The target is a BON domain protein from Planctomycetia.

Target sequence (its residues carry no prefix): MVLGKPVPDKTLLRSVTQKISQRSGGSGSKVVASVNGGVVTLTGVLGQEYQRRPLLSSMSGISGVRRTVDQMTVAPPKKREQ

Starting antibody Fv (H: heavy, L: light, each numbered sequentially): VH: EVQLQQSGPELVQPGASVKISCKTSGYGVTFPLMHWVKQSHGKSLEWIGGIKTGSGKTSYKQSFKDKATLTVDKSSSTAYMELNSLTSEDSAVYYCATTAFDYWGQGTLVTVSA VL: DILLTQSPAILSVSPGERVSFSCRASQSVDDYLHWFQQRINGSPRLLIEYATTLKSGIPSRFSGSGSGTDFTLTINSVESEDIADYYCQQTYTDTITFGSGTKLEIK

Predicted complex (target, then binder):
Amino acid sequence: MVLGKPVPDKTLLRSVTQKISQRSGGSGSKVVASVNGGVVTLTGVLGQEYQRRPLLSSMSGISGVRRTVDQMTVAPPKKREQ
Amino acid sequence: EVQLQQSGPELVQPGASVKISCKTSGYGVTFPLMHWVKQSHGKSLEWIGGIKTGSGKTSYKQSFKDKATLTVDKSSSTAYMELNSLTSEDSAVYYCATTAFDYWGQGTLVTVSA
Amino acid sequence: DILLTQSPAILSVSPGERVSFSCRASQSVDDYLHWFQQRINGSPRLLIEYATTLKSGIPSRFSGSGSGTDFTLTINSVESEDIADYYCQQTYTDTITFGSGTKLEIK
Repeated sequence: MVLGKPVPDKTLLRSVTQKISQRSGGSGSKVVASVNGGVVTLTGVLGQEYQRRPLLSSMSGISGVRRTVDQMTVAPPKKREQ
Repeated sequence: EVQLQQSGPELVQPGASVKISCKTSGYGVTFPLMHWVKQSHGKSLEWIGGIKTGSGKTSYKQSFKDKATLTVDKSSSTAYMELNSLTSEDSAVYYCATTAFDYWGQGTLVTVSA
Repeated sequence: DILLTQSPAILSVSPGERVSFSCRASQSVDDYLHWFQQRINGSPRLLIEYATTLKSGIPSRFSGSGSGTDFTLTINSVESEDIADYYCQQTYTDTITFGSGTKLEIK
């Protein structure tokens, strides 16, 4: 199936946020999504590098995603100053 | 900035095969789907098929099912199309295009010599 | 497969004129109809998505209308940079198809 009708950004953000919680919750990750016109941008910090690829793959499976922009960083489990 | 960079032009003999690459430039950008499109000289655009970049699952226009093979290398962000058993009717420019057809490669000219 | 018929094959207009491109589908494609521009030696460029939605970065002189089977792309004041071939595309079915194209000539 081709892309289909546009999904409202609010709806897409909800789906994306749910996937982020499922893939990175409880691991020290602080990943944040934003959605504009089907473009999902991921920012923030992954707890572990091995979480990156499964998270990105799960974004590609969400209906309405045109592309994913990965701007996440990875930090060791330790405190960071803002 | 997102760009799709395709491999260079091919001049080949009838019966040969070619494999065209399409690399996504731009750190951190992933497209769920990559399409391939044929354009014969002076003709309209013809969709060949698409590949889901995550799973590798493919879909083809029926007329291209025995002609084209789509693959993807996730580690290099590169999609490929192989065309087999080339004839003069396969001489065309071939494009890759992203999920919503909003980004296109520069095209790869394939010329099958008589 | 859904046939997209574009007419006329060639449009010849003066700068500043309004021009309209026609695309007719052999069966309803709802609003899953998109418009592309292709300049000489260039790749196709998406102008209009879903019949009416202007893609970001495309000049506002471009607009799209229609639904179902009859669709129109309009340039309300043609500029010399608009010399190109124009294609419609449907994504309603699993087999994507493009129209035959209309060539825009200026002067």

All structures and binding outcomes here are computed predictions, and none has been measured.

Problem, round 1. What would you expect H:F31Q, in CDR-H1, to do to binding strength, if anything?

Solution. Probably weaken it greatly. H:F31 lies against R67 on a target strand, and with glutamine the model finds no reliable binding arrangement. A flat aromatic ring plausibly supports arginine better than a flexible amide does. The starting design remains the running best.

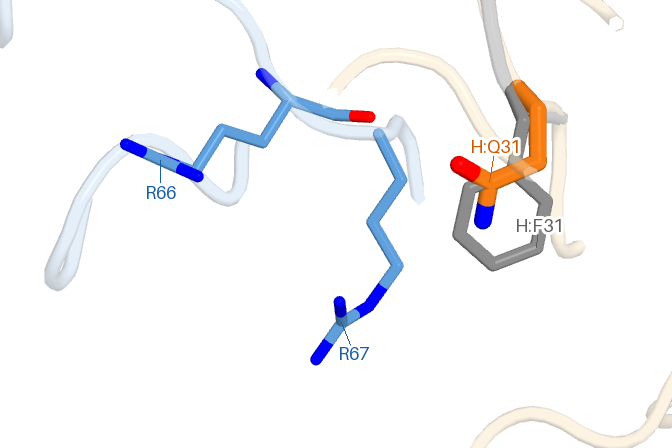
H:F31Q near R66 and R67, with the old side chain gray, the new one orange and target residues blue. The close-ups each come from a single predicted structure, whose polar contacts are dashed; some don't hold up in repeat predictions, and the text doesn't count them.

Problem, round 2. Following H:T30V, in CDR-H1, how does predicted binding compare with the running best?

Solution. It is predicted to be better. Both residues make the same backbone-to-backbone hydrogen bond with T68, so the contacts do not explain the gain. Valine keeps threonine's branched shape without the hydroxyl, which may suit a less polar setting. This variant becomes the running best.

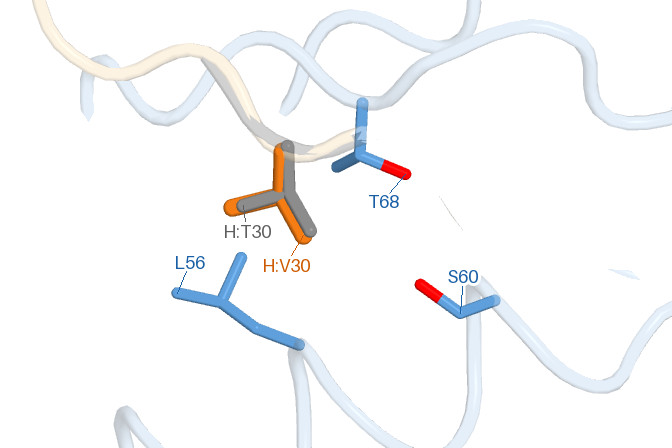
H:T30V with the target's L56, S60 and T68.

Problem, round 3. Is predicted binding stronger or weaker with L:D31W, in CDR-L1?

Solution. Weaker, by prediction. L:D31, initially salt-bridged to K5, only grazes it in the running best, and tryptophan finds no lasting partner. The H:Y103 hydrogen bond to R67 and the L:Y32 contact with G4 also disappear. The bulky ring may disturb its neighbours, and the change is dropped.

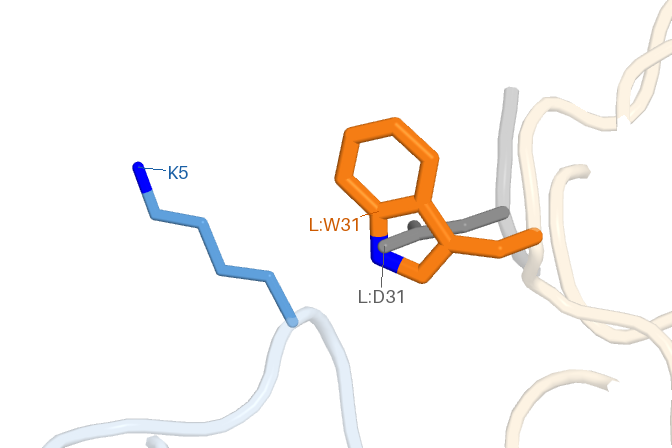
L:D31W beside the target's K5.

Problem, round 4. Is the CDR-H2 variant H:K52R+H:G54P expected to gain or lose affinity?

Solution. It is expected to lose affinity. Arginine rests against M1 as lysine did, and proline firms up glycine's faint contact with S57 on the target helix, but L:I96 loses V2. A larger head group or a stiffer loop could be responsible, and neither change is kept.

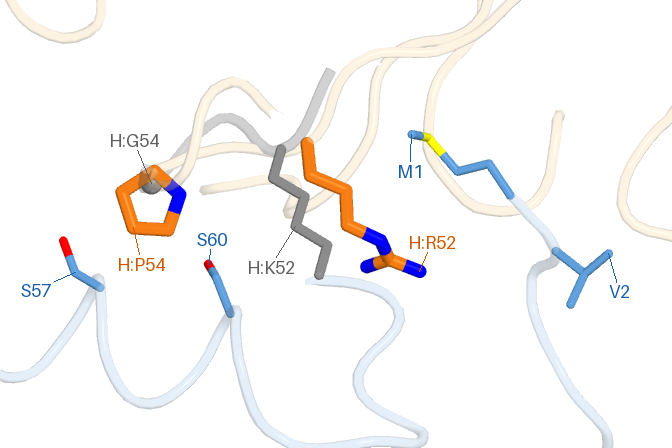
H:K52R+H:G54P with the target's M1, V2, S57 and S60.

Problem, round 5. What should L:D31Q, in CDR-L1, do to binding strength?

Solution. Probably little or nothing. Glutamine gives up the marginal K5 contact, suggesting that the negative charge contributes little. The H:Y103 hydrogen bond to R67 vanishes here too, so its loss alone seems not to explain round 3. The running best stands.

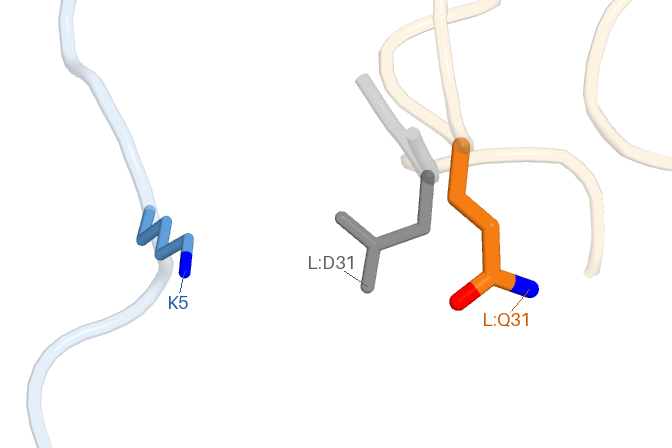
L:D31Q beside the target's K5.

Problem, round 6. With L:D31R at the same position, how does predicted binding compare with the running best?

Solution. It is predicted to be worse. Arginine brushes P6 instead of K5, and L:Y32 gains contact with P6, but H:L33 and H:S59 lose M1 and H:Y103 loses its hydrogen bond to R67. Bulk, or positive charge near K5, may shift the fit. L:D31 stays.

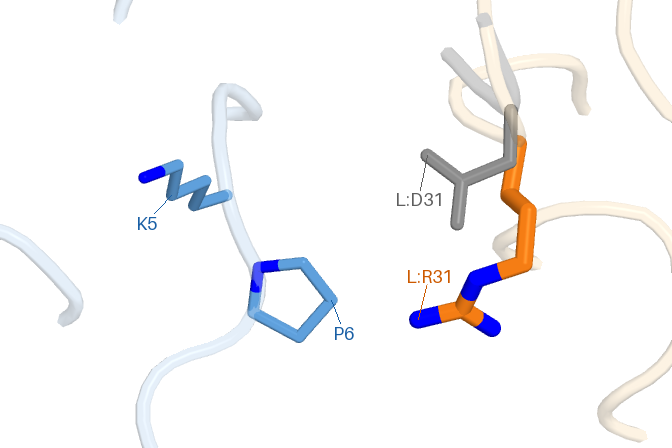
L:D31R with the target's K5 and P6.

Problem, round 7. Is predicted binding stronger or weaker with H:K57Y, in CDR-H2?

Solution. Neither; the predictions are about equal. Tyrosine settles against M1, which lysine hardly reaches. An aromatic ring generally suits methionine, but this extra contact appears to add little, and the change is not kept.

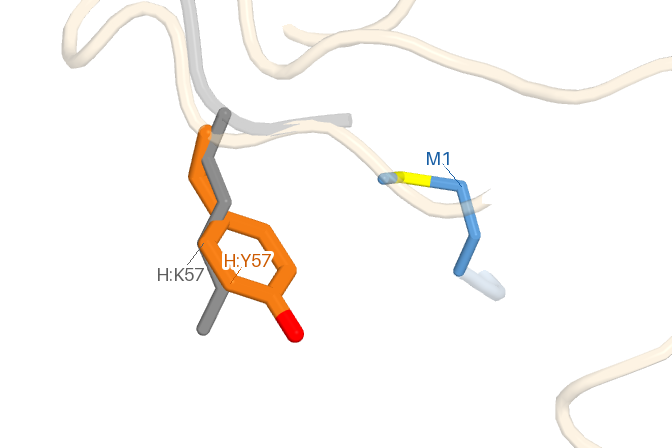
H:K57Y beside the target's M1.

Problem, round 8. Is the CDR-H1 variant H:L33H expected to gain or lose affinity?

Solution. It is expected to gain affinity. Histidine, like leucine, sits against M1, while H:T99 loses its R66 contacts, including a hydrogen bond to the backbone, and H:Y103 loses its hydrogen bond to R67. These losses leave the gain unexplained, though the flat, polar ring may fit M1 better. This becomes the running best.

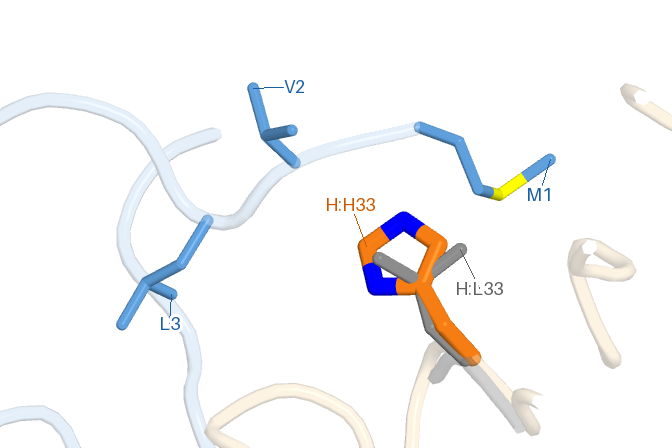
H:L33H with the target's M1, V2 and L3.

Problem, round 9. What would you expect H:Y103V, in CDR-H3, to do to binding?

Solution. Probably weaken it sharply. Tyrosine lies against R67, whereas valine keeps no stable hold on the target. L:Y50 picks up K5 and L:Y32 loses G4. Valine is likely too short to replace the ring alongside R67, so H:Y103 stays.

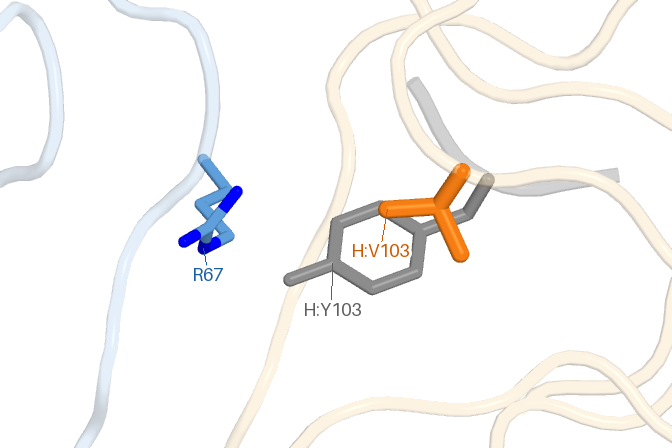
H:Y103V beside the target's R67.

Problem, round 10. Following H:V30T+H:A100S, in CDR-H1 and CDR-H3, how does predicted binding compare with the running best?

Solution. It is predicted to be far worse. The backbone bond to T68 survives, and serine hydrogen-bonds to R66 where alanine only skims L3 and R66, but H:T99 loses L3. Undoing round 2 plausibly contributes, although serine's share cannot be separated. Both changes are dropped.

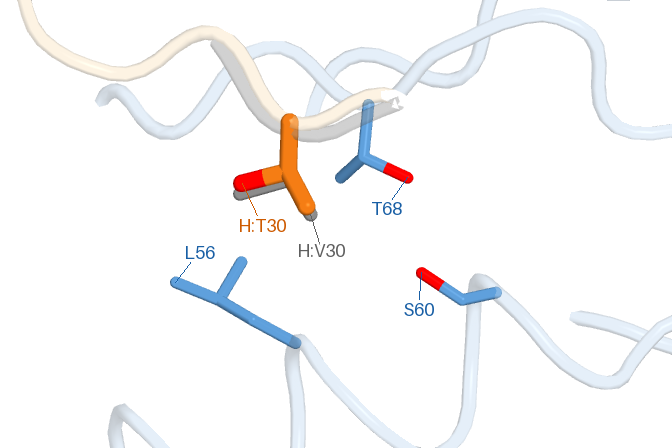
H:V30T with the target's L56, S60 and T68.

Problem, round 11. Is predicted binding stronger or weaker with H:G54A+L:K55Y, in CDR-H2 and CDR-L2?

Solution. Stronger, by prediction. Alanine meets S57, where glycine has no consistent contact. Tyrosine only brushes R66 but removes a positive charge from beside it. Either the added contact or relieved repulsion could help, though proline also reached S57 in the unsuccessful round 4 pair. Both changes join the running best.

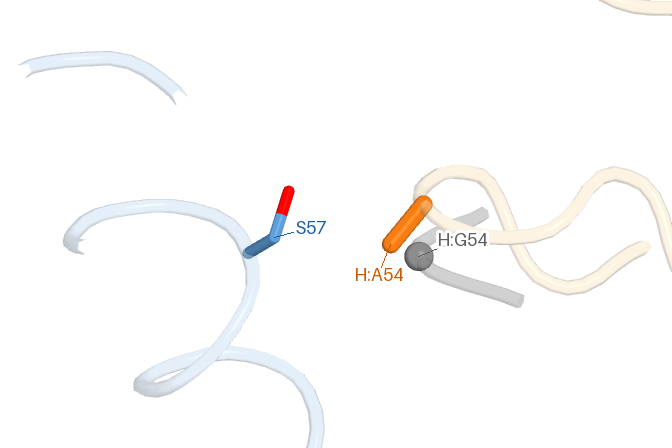
H:G54A beside the target's S57.

Problem, round 12. Is the CDR-H1 variant H:V29D expected to gain or lose affinity?

Solution. It is expected to lose a great deal. Aspartate keeps valine's contact with R67 and adds a salt bridge, but H:D102 loses its own bridge to R67. The two acids may compete, and valine's nonpolar surface is sacrificed as well. H:V29 stays.

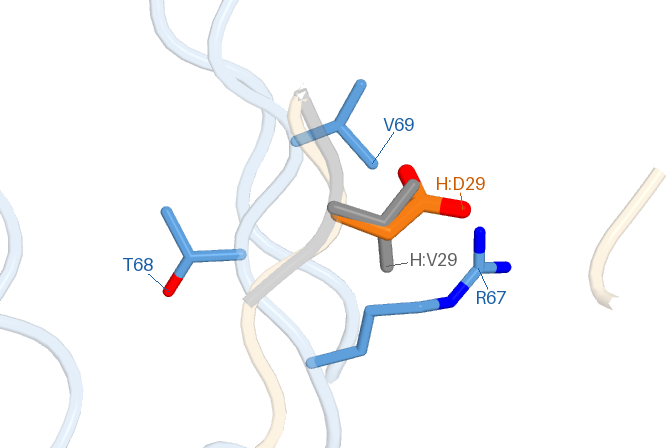
H:V29D with the target's R67, T68 and V69.

Problem, round 13. What should H:T99D, in CDR-H3, do to binding strength?

Solution. Probably weaken it substantially. Aspartate still touches L3, placing a charge against a hydrophobic residue, which is likely costly. L:D31 bridges to K5 and L:Y50 gains contact with it, but H:H35 loses M1 and the H:D102 bridge to R67 breaks. The change is discarded.

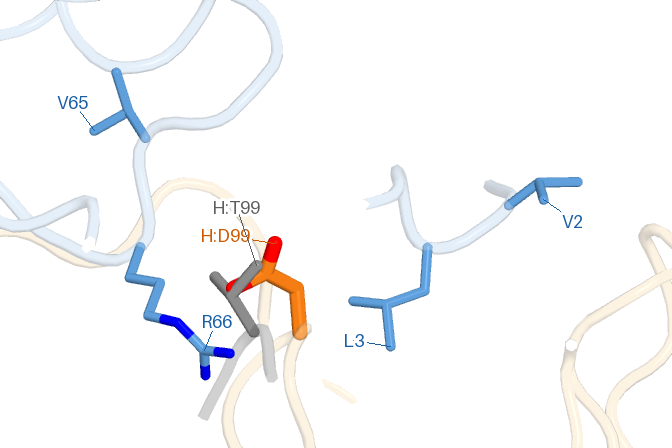
H:T99D with the target's V2, L3, V65 and R66.

Problem, round 14. Following H:F31E, in CDR-H1, how does predicted binding compare with the running best?

Solution. It is predicted to be worse. Glutamate keeps the R67 contact and adds a salt bridge. H:V2 reaches R67 and H:Y27 reaches Q71, while H:P32 loses V65. Together with round 1, this suggests that opposite charge only partly replaces the ring. H:F31 stays.

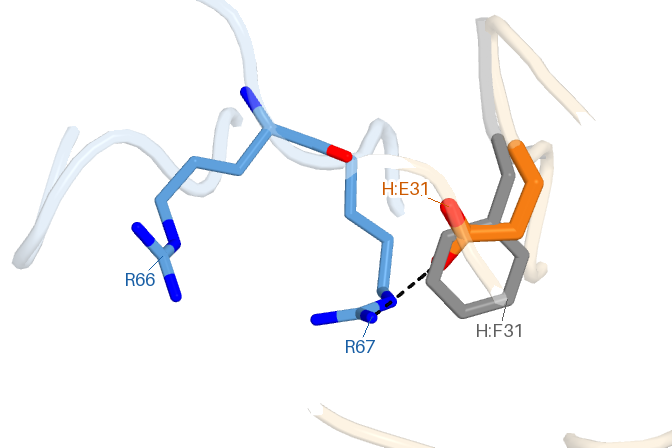
H:F31E with the target's R66 and R67.

Problem, round 15. Is predicted binding stronger or weaker with H:P32W+H:T99V, in CDR-H1 and CDR-H3?

Solution. Much weaker, by prediction. H:P32 nestles against S60, V65 and R66, and H:T99 against L3, but the variant cannot be placed on the target with confidence. Tryptophan may overfill proline's niche, or threonine's hydroxyl may be missed. Neither change is kept.

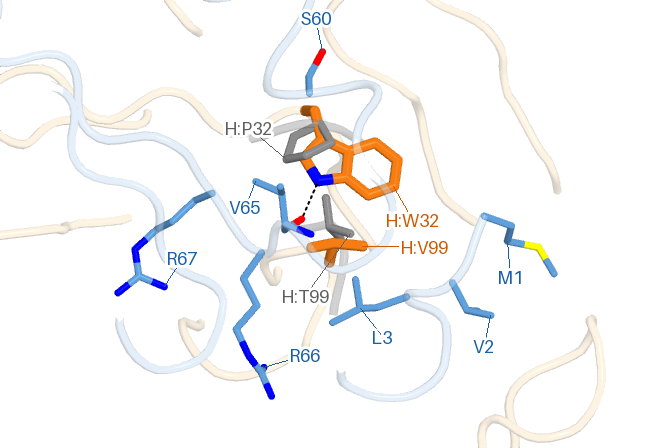
H:P32W+H:T99V with the target's M1 to L3, S60 and V65 to R67.

Problem, round 16. Is H:T99I+L:I96F, in CDR-H3 and CDR-L3, expected to gain or lose affinity?

Solution. It is expected to lose heavily. H:I99 touches V2 and R66 as well as L3, L:F96 retains the V2 contact, and L:Y50 gains K5. As in round 13, however, H:H35 loses M1 and H:D102 loses its R67 bridge. Either larger residue may crowd the site, and both are dropped.

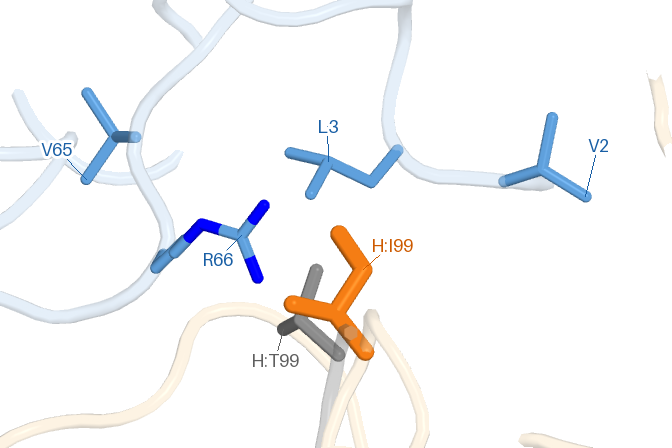
H:T99I with the target's V2, L3, V65 and R66.

Problem, round 17. What would you expect H:V29L+H:P32W, both in CDR-H1, to do to binding?

Solution. Probably weaken it greatly. H:V29 contacts R67 and H:P32 contacts S60, V65 and R66, but enlarging both leaves no dependable model of the complex. The echo of round 15 casts suspicion on tryptophan, although it is never tested alone. The running best stands.

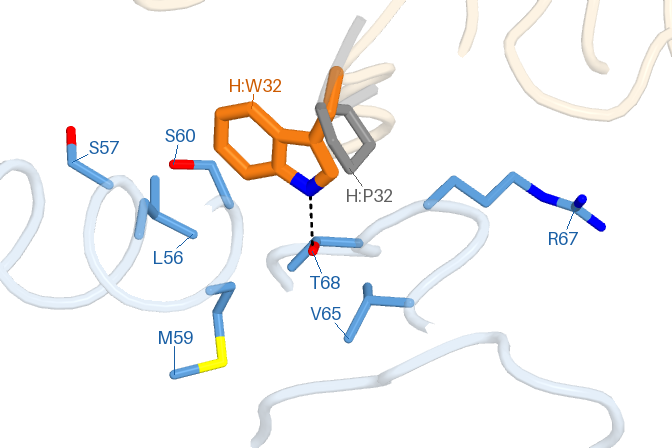
H:P32W among the target's L56, S57, M59, S60, V65, R67 and T68.

The best design overall carries H:T30V+H:L33H+H:G54A+L:K55Y. Its interface is confidently modelled, and it is predicted to bind far better than the starting design.

Final sequence: VH: EVQLQQSGPELVQPGASVKISCKTSGYGVVFPHMHWVKQSHGKSLEWIGGIKTASGKTSYKQSFKDKATLTVDKSSSTAYMELNSLTSEDSAVYYCATTAFDYWGQGTLVTVSA VL: DILLTQSPAILSVSPGERVSFSCRASQSVDDYLHWFQQRINGSPRLLIEYATTLYSGIPSRFSGSGSGTDFTLTINSVESEDIADYYCQQTYTDTITFGSGTKLEIK

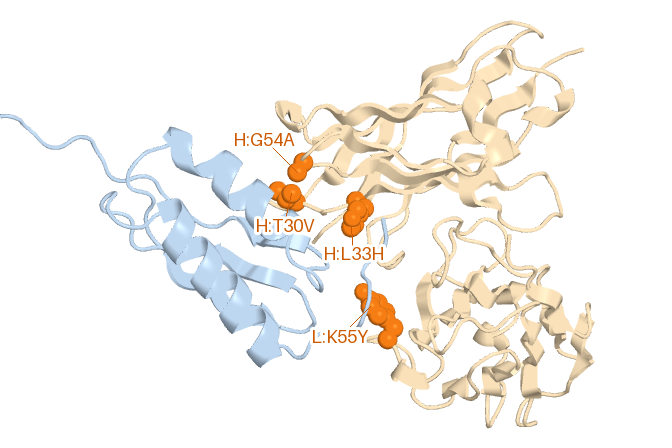
The whole final complex, with the target pale blue, the binder pale orange and side chains that differ from the start as orange spheres.

The predictions favor a binder that surrounds R67 with aromatic rings at H:F31 and H:Y103, a compact nonpolar H:V29, and an acid at H:D102 that bridges to both R66 and R67. L:E49 also pairs with R66. CDR-H1 holds the target strand through backbone bonds from H:G28 to D70 and H:V30 to T68, with the small H:P32 tucked alongside.

At the target's N-terminal loop, the predictions favor H:H33, H:H35 and H:K52 around M1, L:T91 and L:I96 against V2, and a small, uncharged H:T99 against L3, while L:Y32 and L:Y50 cover G4 and P6. They also favor, as a pair, H:A54 against the helix and an uncharged L:Y55 near R66.

They argue against replacing the rings beside R67, putting acids at H:29 or H:99, and placing tryptophan or arginine at L:31. Added bulk at H:32 or H:99 is suspect, though only tried in pairs. A new salt bridge or extra contact is no guarantee of better predicted binding, especially when it displaces an existing one.